The target is holo-[acyl-carrier-protein] synthase from Actinomycetes.

Target sequence: MTVVGIGVDLVHVPSFADQLEQPGTTFATAFLPGERSDVRSRPSDSARHFAVRWAAKEAVVKAWSASLHGEPPVMDEQVHHLIEVVADAWGRPRIRLHGEVAKHLDGHALEVSLSHDGDYAIAYVVLSR

Starting binder, an antibody Fv whose heavy and light chains are each numbered sequentially from their first residue: VH: QVQLQQSDAELVKPGASVKISCKASGYNFLYTDMHWAKQKPEQGLEWIGYIDPLDGDTKYNEKFKGKATLTADKSSSTAYMQLNSLTSEDSAVYFCKRFSLKHWGQGTTLTVSS VL: DIQMTQSPASLSVSVGETVTITCRASENVYGELAWYQQKQGKSPQLLVYAASTLADGVPSRFSGSGSGTQYSLKINSLQSEDFGSYYCQHYVNQSYTFGGGTRLEIK

All structures here are computed rather than measured, and so is every effect on binding, which was judged from how a structure prediction model scored the interface.

The first round made two neighbouring swaps in CDR-H3 of the heavy chain: proline in place of Ser100 and tyrosine in place of Leu101. Neither original residue had a steady contact with the target. Together, the swaps were predicted to be beneficial, and the pair was carried forward as the best design so far. In the new model, heavy Pro100 lightly touched the target's Pro43 and Ser46, while heavy Tyr101 brushed the target's Glu21. Elsewhere, light Val92 came to rest against the target's Arg42. A likely reason is that the larger tyrosine side chain reached a surface leucine had missed, but the round cannot divide the credit between the two swaps.

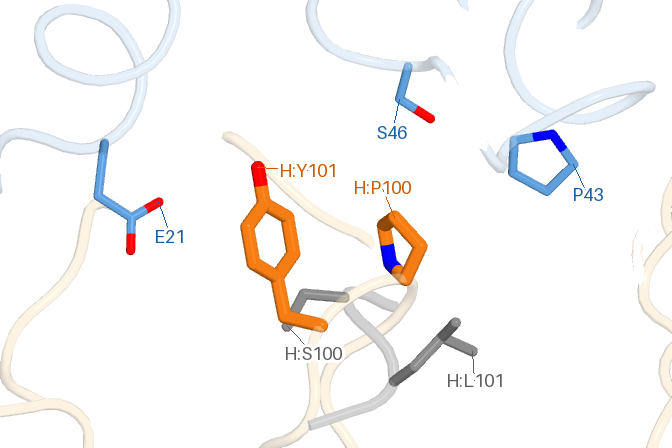
Heavy Ser100 to proline and Leu101 to tyrosine, with the target's Glu21, Pro43 and Ser46; the old side chains are gray, the new ones orange and the target's residues blue. These views use one predicted model apiece and draw its polar contacts as dashes; a bond that most other predictions lack is treated as absent in the text.

The next round returned to one of those positions, with aspartate in place of heavy Tyr101. The tyrosine's only contact was its light touch on the target's Glu21. The swap was predicted to be deleterious, so the best design so far kept its tyrosine. Heavy Asp101 had no steady contact with the target, and light Val92 lost its packing against the target's Arg42. Aspartate is smaller than tyrosine and carries the same negative charge as Glu21, so repulsion probably made this a poor place for it. Because this was a single swap, it does show a modelled preference for tyrosine over aspartate here.

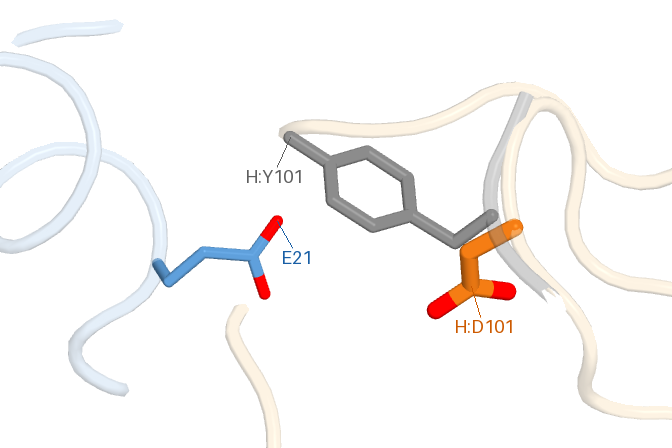
Heavy Tyr101 to aspartate, with the target's Glu21.

Three heavy-chain swaps followed: asparagine in place of Gly26 and tryptophan in place of Tyr31, both in CDR-H1, and glycine in place of Asp57 in CDR-H2. Gly26 had lightly touched the target's Pro23, Tyr31 had packed on the target's Leu20 and Phe50, and Asp57 had skimmed the target's Arg40. As a group they were predicted to be neutral, and the best design so far stayed as it was. Heavy Trp31 covered more of the target, packing on Leu20, Ala28, Phe31 and Phe50, and its backbone hydrogen-bonded to Arg36. Asn26 still only grazed Pro23, and Gly57 touched nothing steadily. Meanwhile heavy Asn28 lost its side-chain hydrogen bond to the backbone of Thr25, and light Val92 lost Arg42. The gains of the big aromatic ring may simply have been offset by those losses.

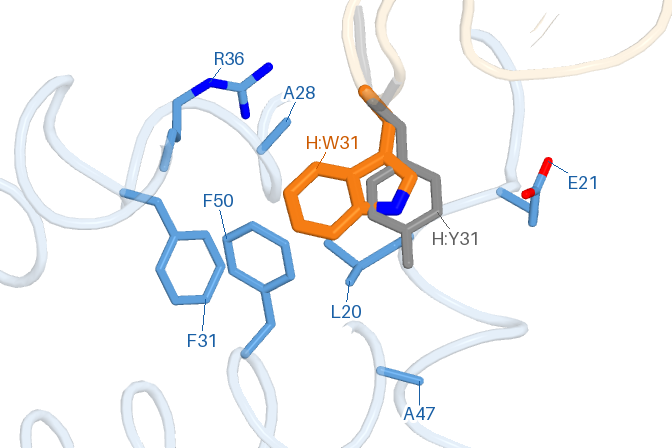
Heavy Tyr31 to tryptophan, with the target's Leu20, Glu21, Ala28, Phe31, Arg36, Ala47 and Phe50.

Position 31 was tried again, now with leucine in place of heavy Tyr31, alongside methionine in place of heavy Tyr101. The first tyrosine packed on the target's Leu20 and Phe50; the second lightly touched Glu21. Predicted affinity fell, and neither swap was kept. Heavy Leu31 packed on Leu20 and Glu21 and made a backbone hydrogen bond to Arg36, but no longer packed on Phe50. Met101 made only slight contact with Glu21 and Ser46. Heavy Asn28 again lost its bond to the Thr25 backbone, and light Glu32 lost its packing on Pro43. Losing the nonpolar contact with Phe50 is one plausible cause, though the methionine may share the blame.

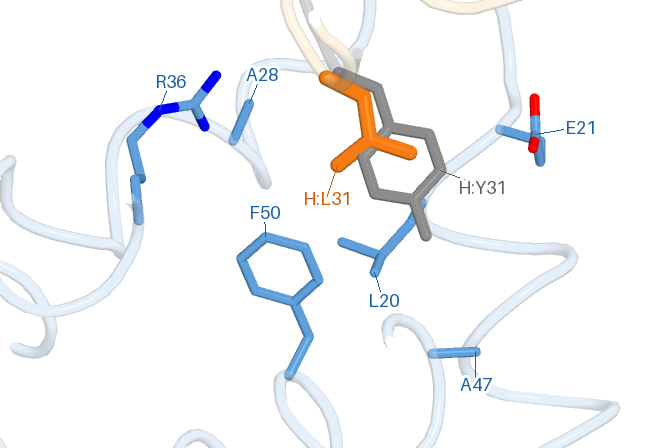
Heavy Tyr31 to leucine, with the target's Leu20, Glu21, Ala28, Arg36, Ala47 and Phe50.

The next pair joined two heavy-chain loops: aspartate in place of Leu54 in CDR-H2, and tyrosine in place of Phe99 in CDR-H3. Leu54 packed on the target's Thr29 and Arg36, and Phe99 on the target's Pro43. The pair was predicted to be severely damaging, and the best design so far was unchanged. The model could not place this variant against the target with confidence, so there are no new contacts to interpret. Aspartate could in principle have attracted Arg36, so charge alone does not account for the result; the loss of leucine's nonpolar bulk is a more likely contributor. The effect of tyrosine at 99 remains unseparated.

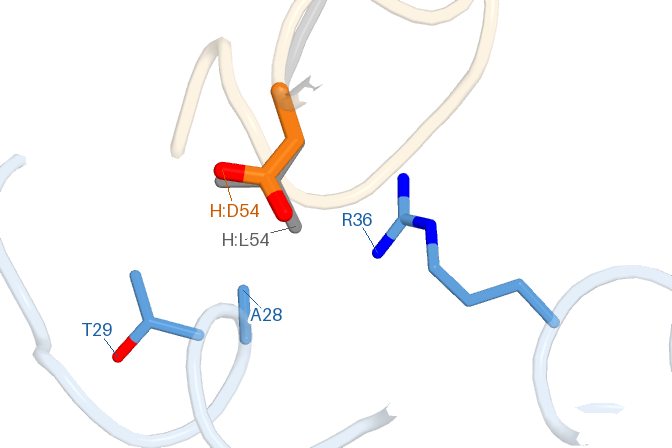
Heavy Leu54 to aspartate, with the target's Ala28, Thr29 and Arg36.

Another round paired the two antibody chains: in heavy CDR-H1, serine in place of Tyr27 and glycine in place of Asn28; in light CDR-L1, tryptophan in place of Tyr30. Tyr27 packed on the target's Glu21. Asn28 was much busier: its side chain hydrogen-bonded to the backbone of Leu20 and Thr25 and to the side chain of Thr25, while its backbone paired with that of Glu21, on which it also packed. Light Tyr30 packed on the target's Arg42. Predicted affinity dropped steeply, and all three swaps were set aside. No trustworthy placement emerged for the variant. Glycine has no side chain with which to replace asparagine's hydrogen bonds, which may explain much of the damage, but the three effects cannot be told apart.

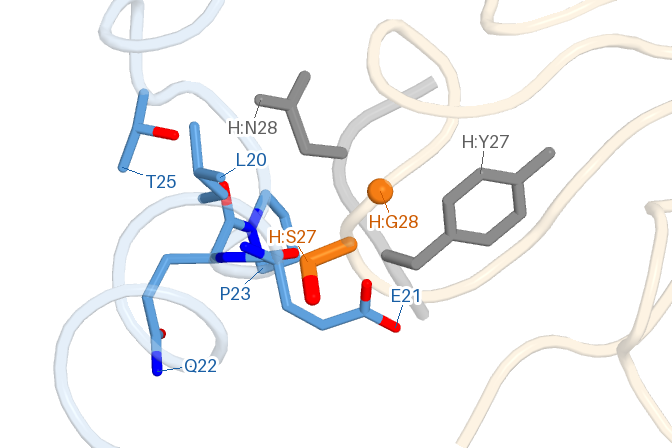
Heavy Tyr27 to serine and Asn28 to glycine, laid onto the earlier design's pose, with the target's Leu20, Glu21, Gln22, Pro23 and Thr25.

Light position 30 then came up alone, with lysine in place of Tyr30, which had packed on the target's Arg42. The modelled interface improved, and lysine joined the best design so far. Light Lys30 still packed on Arg42 and added a hydrogen bond to it from its own backbone. Nearby, light Glu32 gained a salt bridge with Arg42, while light Val92 lost its packing there. Lysine and arginine are both positive, so attraction between the two side chains cannot be the reason; the new backbone bond and the better-engaged Glu32 are likelier ones.

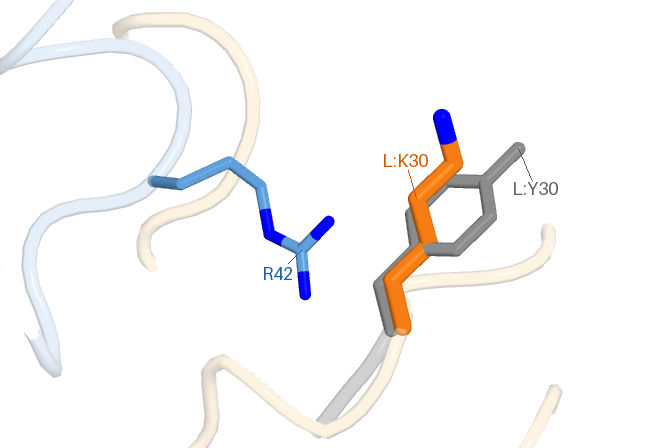
Light Tyr30 to lysine, with the target's Arg42.

The following round put isoleucine in place of heavy Tyr27, phenylalanine in place of heavy Tyr31 and alanine in place of light Glu32. Tyr27 packed on the target's Glu21, and Tyr31 on Leu20 and Phe50. Light Glu32 packed on Arg42, Pro43 and Ser44, formed a salt bridge with Arg42, and hydrogen-bonded through its side chain to both the backbone and side chain of Ser44. The combination was predicted to be highly deleterious, leaving the best design so far in place. Once more, the variant had no reliable modelled position. Alanine can supply neither the charge nor the hydrogen bonds of glutamate, a probable source of harm, though not one this round isolates.

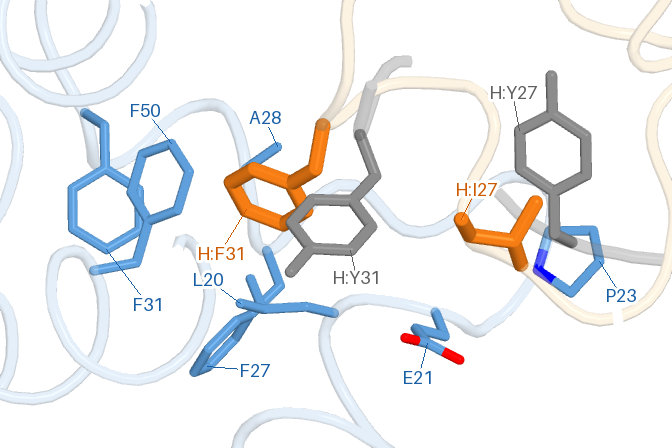
Heavy Tyr27 to isoleucine and Tyr31 to phenylalanine, with the target's Leu20, Glu21, Pro23, Phe27, Ala28, Phe31 and Phe50.

Three swaps then fell in or near CDR-H2 of the heavy chain: tryptophan in place of Tyr50, glycine in place of Asp52 and glutamate in place of Asp57. Tyr50 packed on the target's Arg40. Asp52 packed there too and made salt bridges with both Arg36 and Arg40, whereas Asp57 only skimmed Arg40. The modelled interface deteriorated badly, and the swaps were dropped. Trp50 kept the packing on Arg40, and Glu57 formed a new salt bridge with it, but Gly52 merely grazed that arginine. Light Glu32 also lost its packing on Pro43. The new charge pair at 57 apparently did not make up for the two lost at 52.

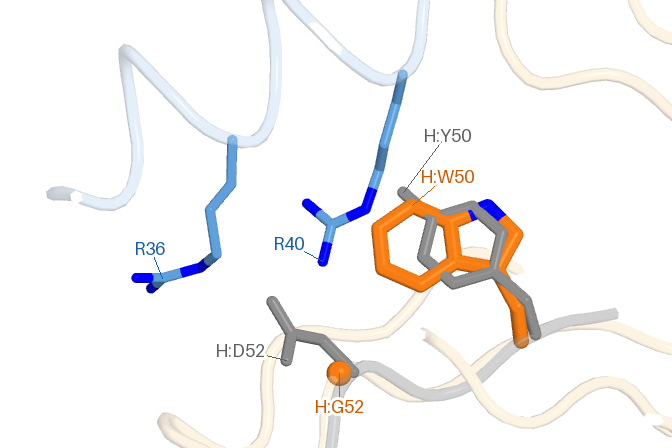
Heavy Tyr50 to tryptophan and Asp52 to glycine, with the target's Arg36 and Arg40.

Next came lysine in place of heavy Tyr31, proline in place of heavy Phe99 and aspartate in place of light Tyr91, which sits in CDR-L3. Tyr31 packed on the target's Leu20 and Phe50, and Phe99 on Pro43. Light Tyr91 packed on Pro43 and Ser44 and hydrogen-bonded to Ser44. Together the swaps were predicted to be severely damaging, and the best design so far was retained. The model offered no dependable arrangement for the variant. A charged lysine suits the nonpolar Leu20 and Phe50 poorly, which may have contributed, but the other two swaps also removed aromatic rings from the interface.

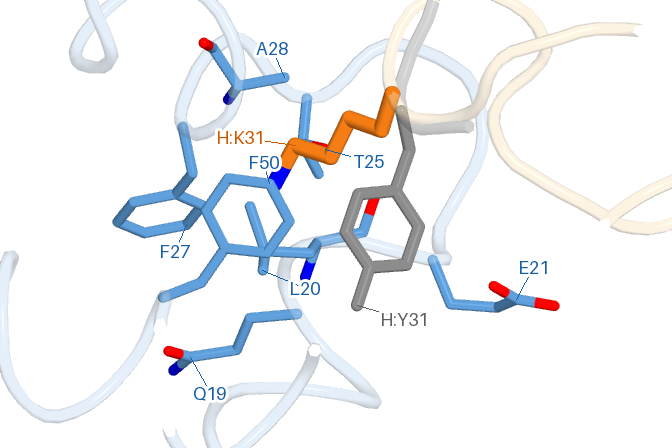
Heavy Tyr31 to lysine, laid onto the earlier design's pose, with the target's Gln19, Leu20, Glu21, Thr25, Phe27, Ala28 and Phe50.

The round after that used isoleucine in place of heavy Tyr31, phenylalanine in place of heavy Leu54 and aspartate in place of light Lys30. Tyr31 packed on the target's Leu20 and Phe50, Leu54 on Thr29 and Arg36, and Lys30 on Arg42, to which its backbone also hydrogen-bonded. The set was predicted to be deleterious and was not carried forward. Ile31 packed on Leu20 and Ala28 but not Phe50; Phe54 kept both of leucine's contacts; light Asp30 made a salt bridge with Arg42. Heavy Tyr50 gained a hydrogen bond to Arg40, and light Val92 and Asn93 gained contacts with Arg42. Against this, light Glu32 lost its salt bridge with Arg42, heavy Asn28 its bond to the Thr25 backbone, and heavy Asp52 its packing on Arg40. With contacts moving both ways, the model does not clearly explain the fall.

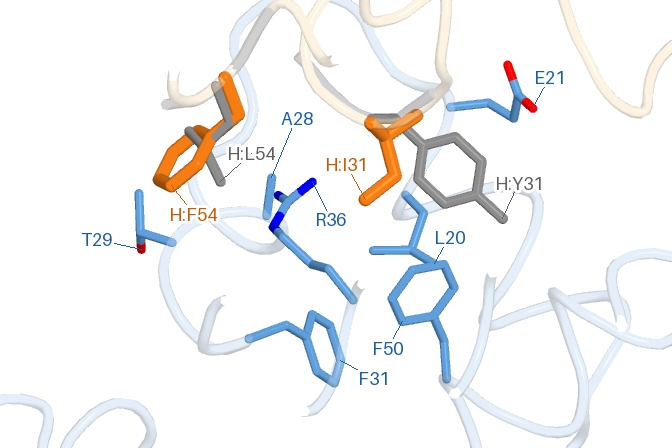
Heavy Tyr31 to isoleucine and Leu54 to phenylalanine, with the target's Leu20, Glu21, Ala28, Thr29, Phe31, Arg36 and Phe50.

Two heavy-chain swaps followed, serine in place of Gly26 and lysine in place of Arg98 in CDR-H3. Gly26 lightly touched the target's Pro23, while Arg98 held a salt bridge with Glu21. Predicted affinity fell sharply, so both original residues stayed. Ser26 touched Pro23 as lightly as glycine had, but Lys98 only brushed Glu21. Heavy Tyr31 gained packing on Glu21, while heavy Asp52 lost its packing on Arg40 and light Tyr91 its packing on Ser44. Lysine keeps the positive charge, so the likely problem is that it did not re-form arginine's salt bridge.

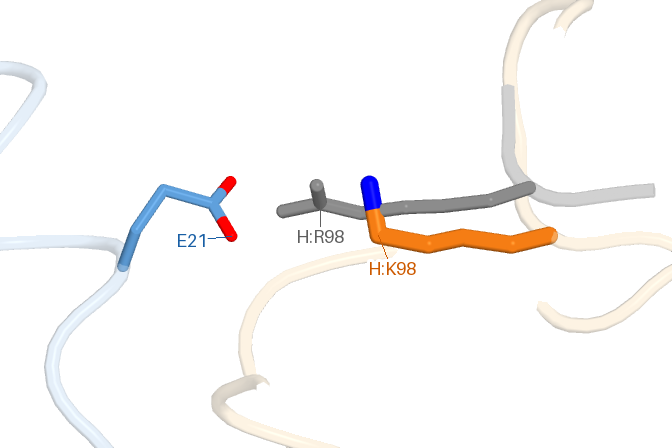
Heavy Arg98 to lysine, with the target's Glu21.

Another three-part round placed valine in place of heavy Tyr31, tyrosine in place of heavy Thr32 and methionine in place of light Tyr91. Tyr31 packed on the target's Leu20 and Phe50, Thr32 had no steady contact, and light Tyr91 packed on Pro43 and Ser44 with a hydrogen bond to Ser44. The trio was predicted to be advantageous and became the best design so far. Val31 kept both nonpolar contacts and added a backbone hydrogen bond to Arg36. Tyr32 packed on Glu21 and hydrogen-bonded to it, while light Met91 kept only Pro43. Heavy Tyr50 gained a hydrogen bond to Arg40, and heavy Phe99 packed there too. Some contacts were lost: heavy Asn28's bond to the Leu20 backbone, and the packing of heavy Asp33 and Asp52 on Arg40. Tyrosine's size and polar group plausibly helped at 32, but the gain belongs to the trio.

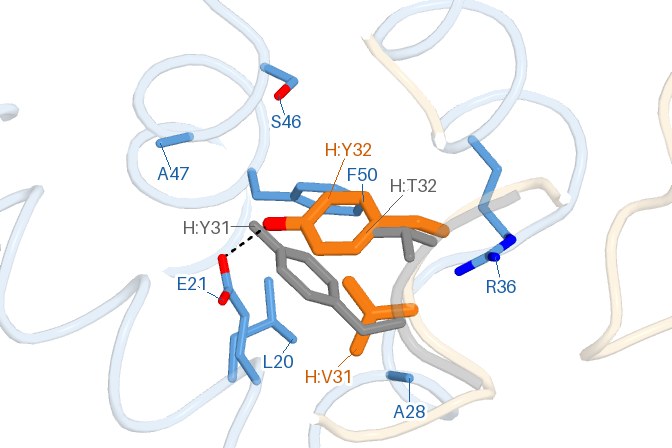
Heavy Tyr31 to valine and Thr32 to tyrosine, with the target's Leu20, Glu21, Ala28, Arg36, Ser46, Ala47 and Phe50.

A single light-chain swap came next, proline in place of Ser95 in CDR-L3, a residue without steady target contact. It was predicted to be tolerated, with no real change, and the best design so far kept its serine. Pro95 made no steady contact either, although neighbouring Gln94 lost its packing on the target's Arg40. A residue facing no target surface would be expected to matter little.

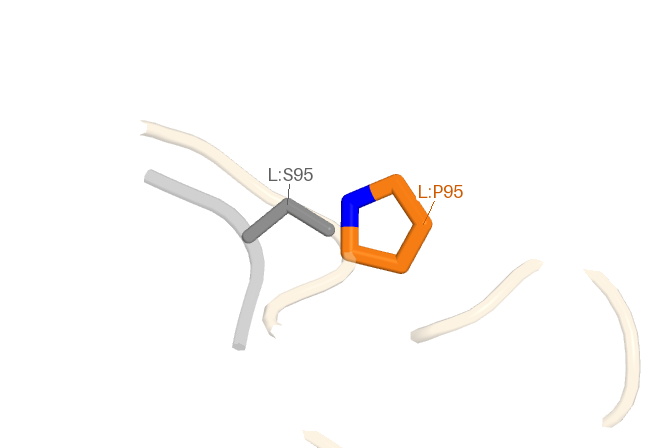
Light Ser95 to proline; no target residue is close enough to be drawn.

The overall best was therefore the design with heavy Val31, Tyr32, Pro100 and Tyr101 and light Lys30 and Met91, predicted to be far better than the start.

Final binder: VH: QVQLQQSDAELVKPGASVKISCKASGYNFLVYDMHWAKQKPEQGLEWIGYIDPLDGDTKYNEKFKGKATLTADKSSSTAYMQLNSLTSEDSAVYFCKRFPYKHWGQGTTLTVSS VL: DIQMTQSPASLSVSVGETVTITCRASENVKGELAWYQQKQGKSPQLLVYAASTLADGVPSRFSGSGSGTQYSLKINSLQSEDFGSYYCQHMVNQSYTFGGGTRLEIK

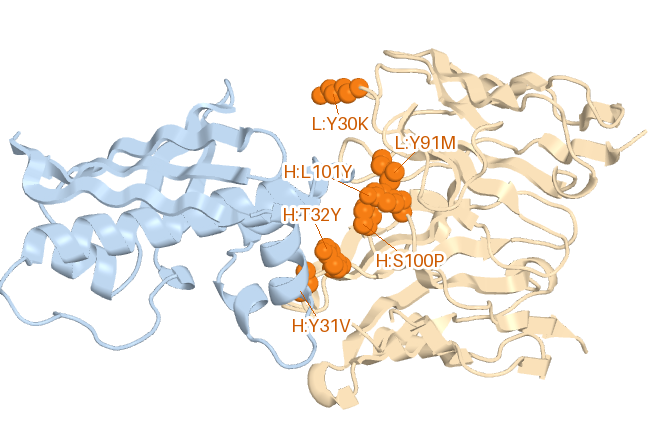
The whole final complex, with the target pale blue, the binder pale orange and the side chains that differ from the start shown as orange spheres.

What does this target want from a binder? The predictions favor acidic side chains facing its arginines: heavy Asp33 and Asp52 for Arg36 and Arg40, and light Glu32 beside Arg42, Pro43 and Ser44. Removing Asp52 or Glu32 coincided with large predicted losses, though always in company. Around the target's Glu21, they favor heavy Arg98 and Tyr32, and they disfavor aspartate at heavy 101, the clearest single-swap warning.

Heavy 31 should be nonpolar enough to pack on Leu20 and Phe50. Valine did so in a winning group and tryptophan in a neutral one, while leucine and isoleucine lost Phe50 in groups that fared worse. Heavy Asn28 is best kept for its hydrogen bonds, and heavy Leu54 and Phe99 for their nonpolar packing, although none of these was tested alone. At light 30, lysine was favored over tyrosine in a clean comparison. Light 91 accepted methionine within a winning group, so its ring does not seem essential. Above all, avoid giving up a charge pair in the hope that a new one nearby will compensate.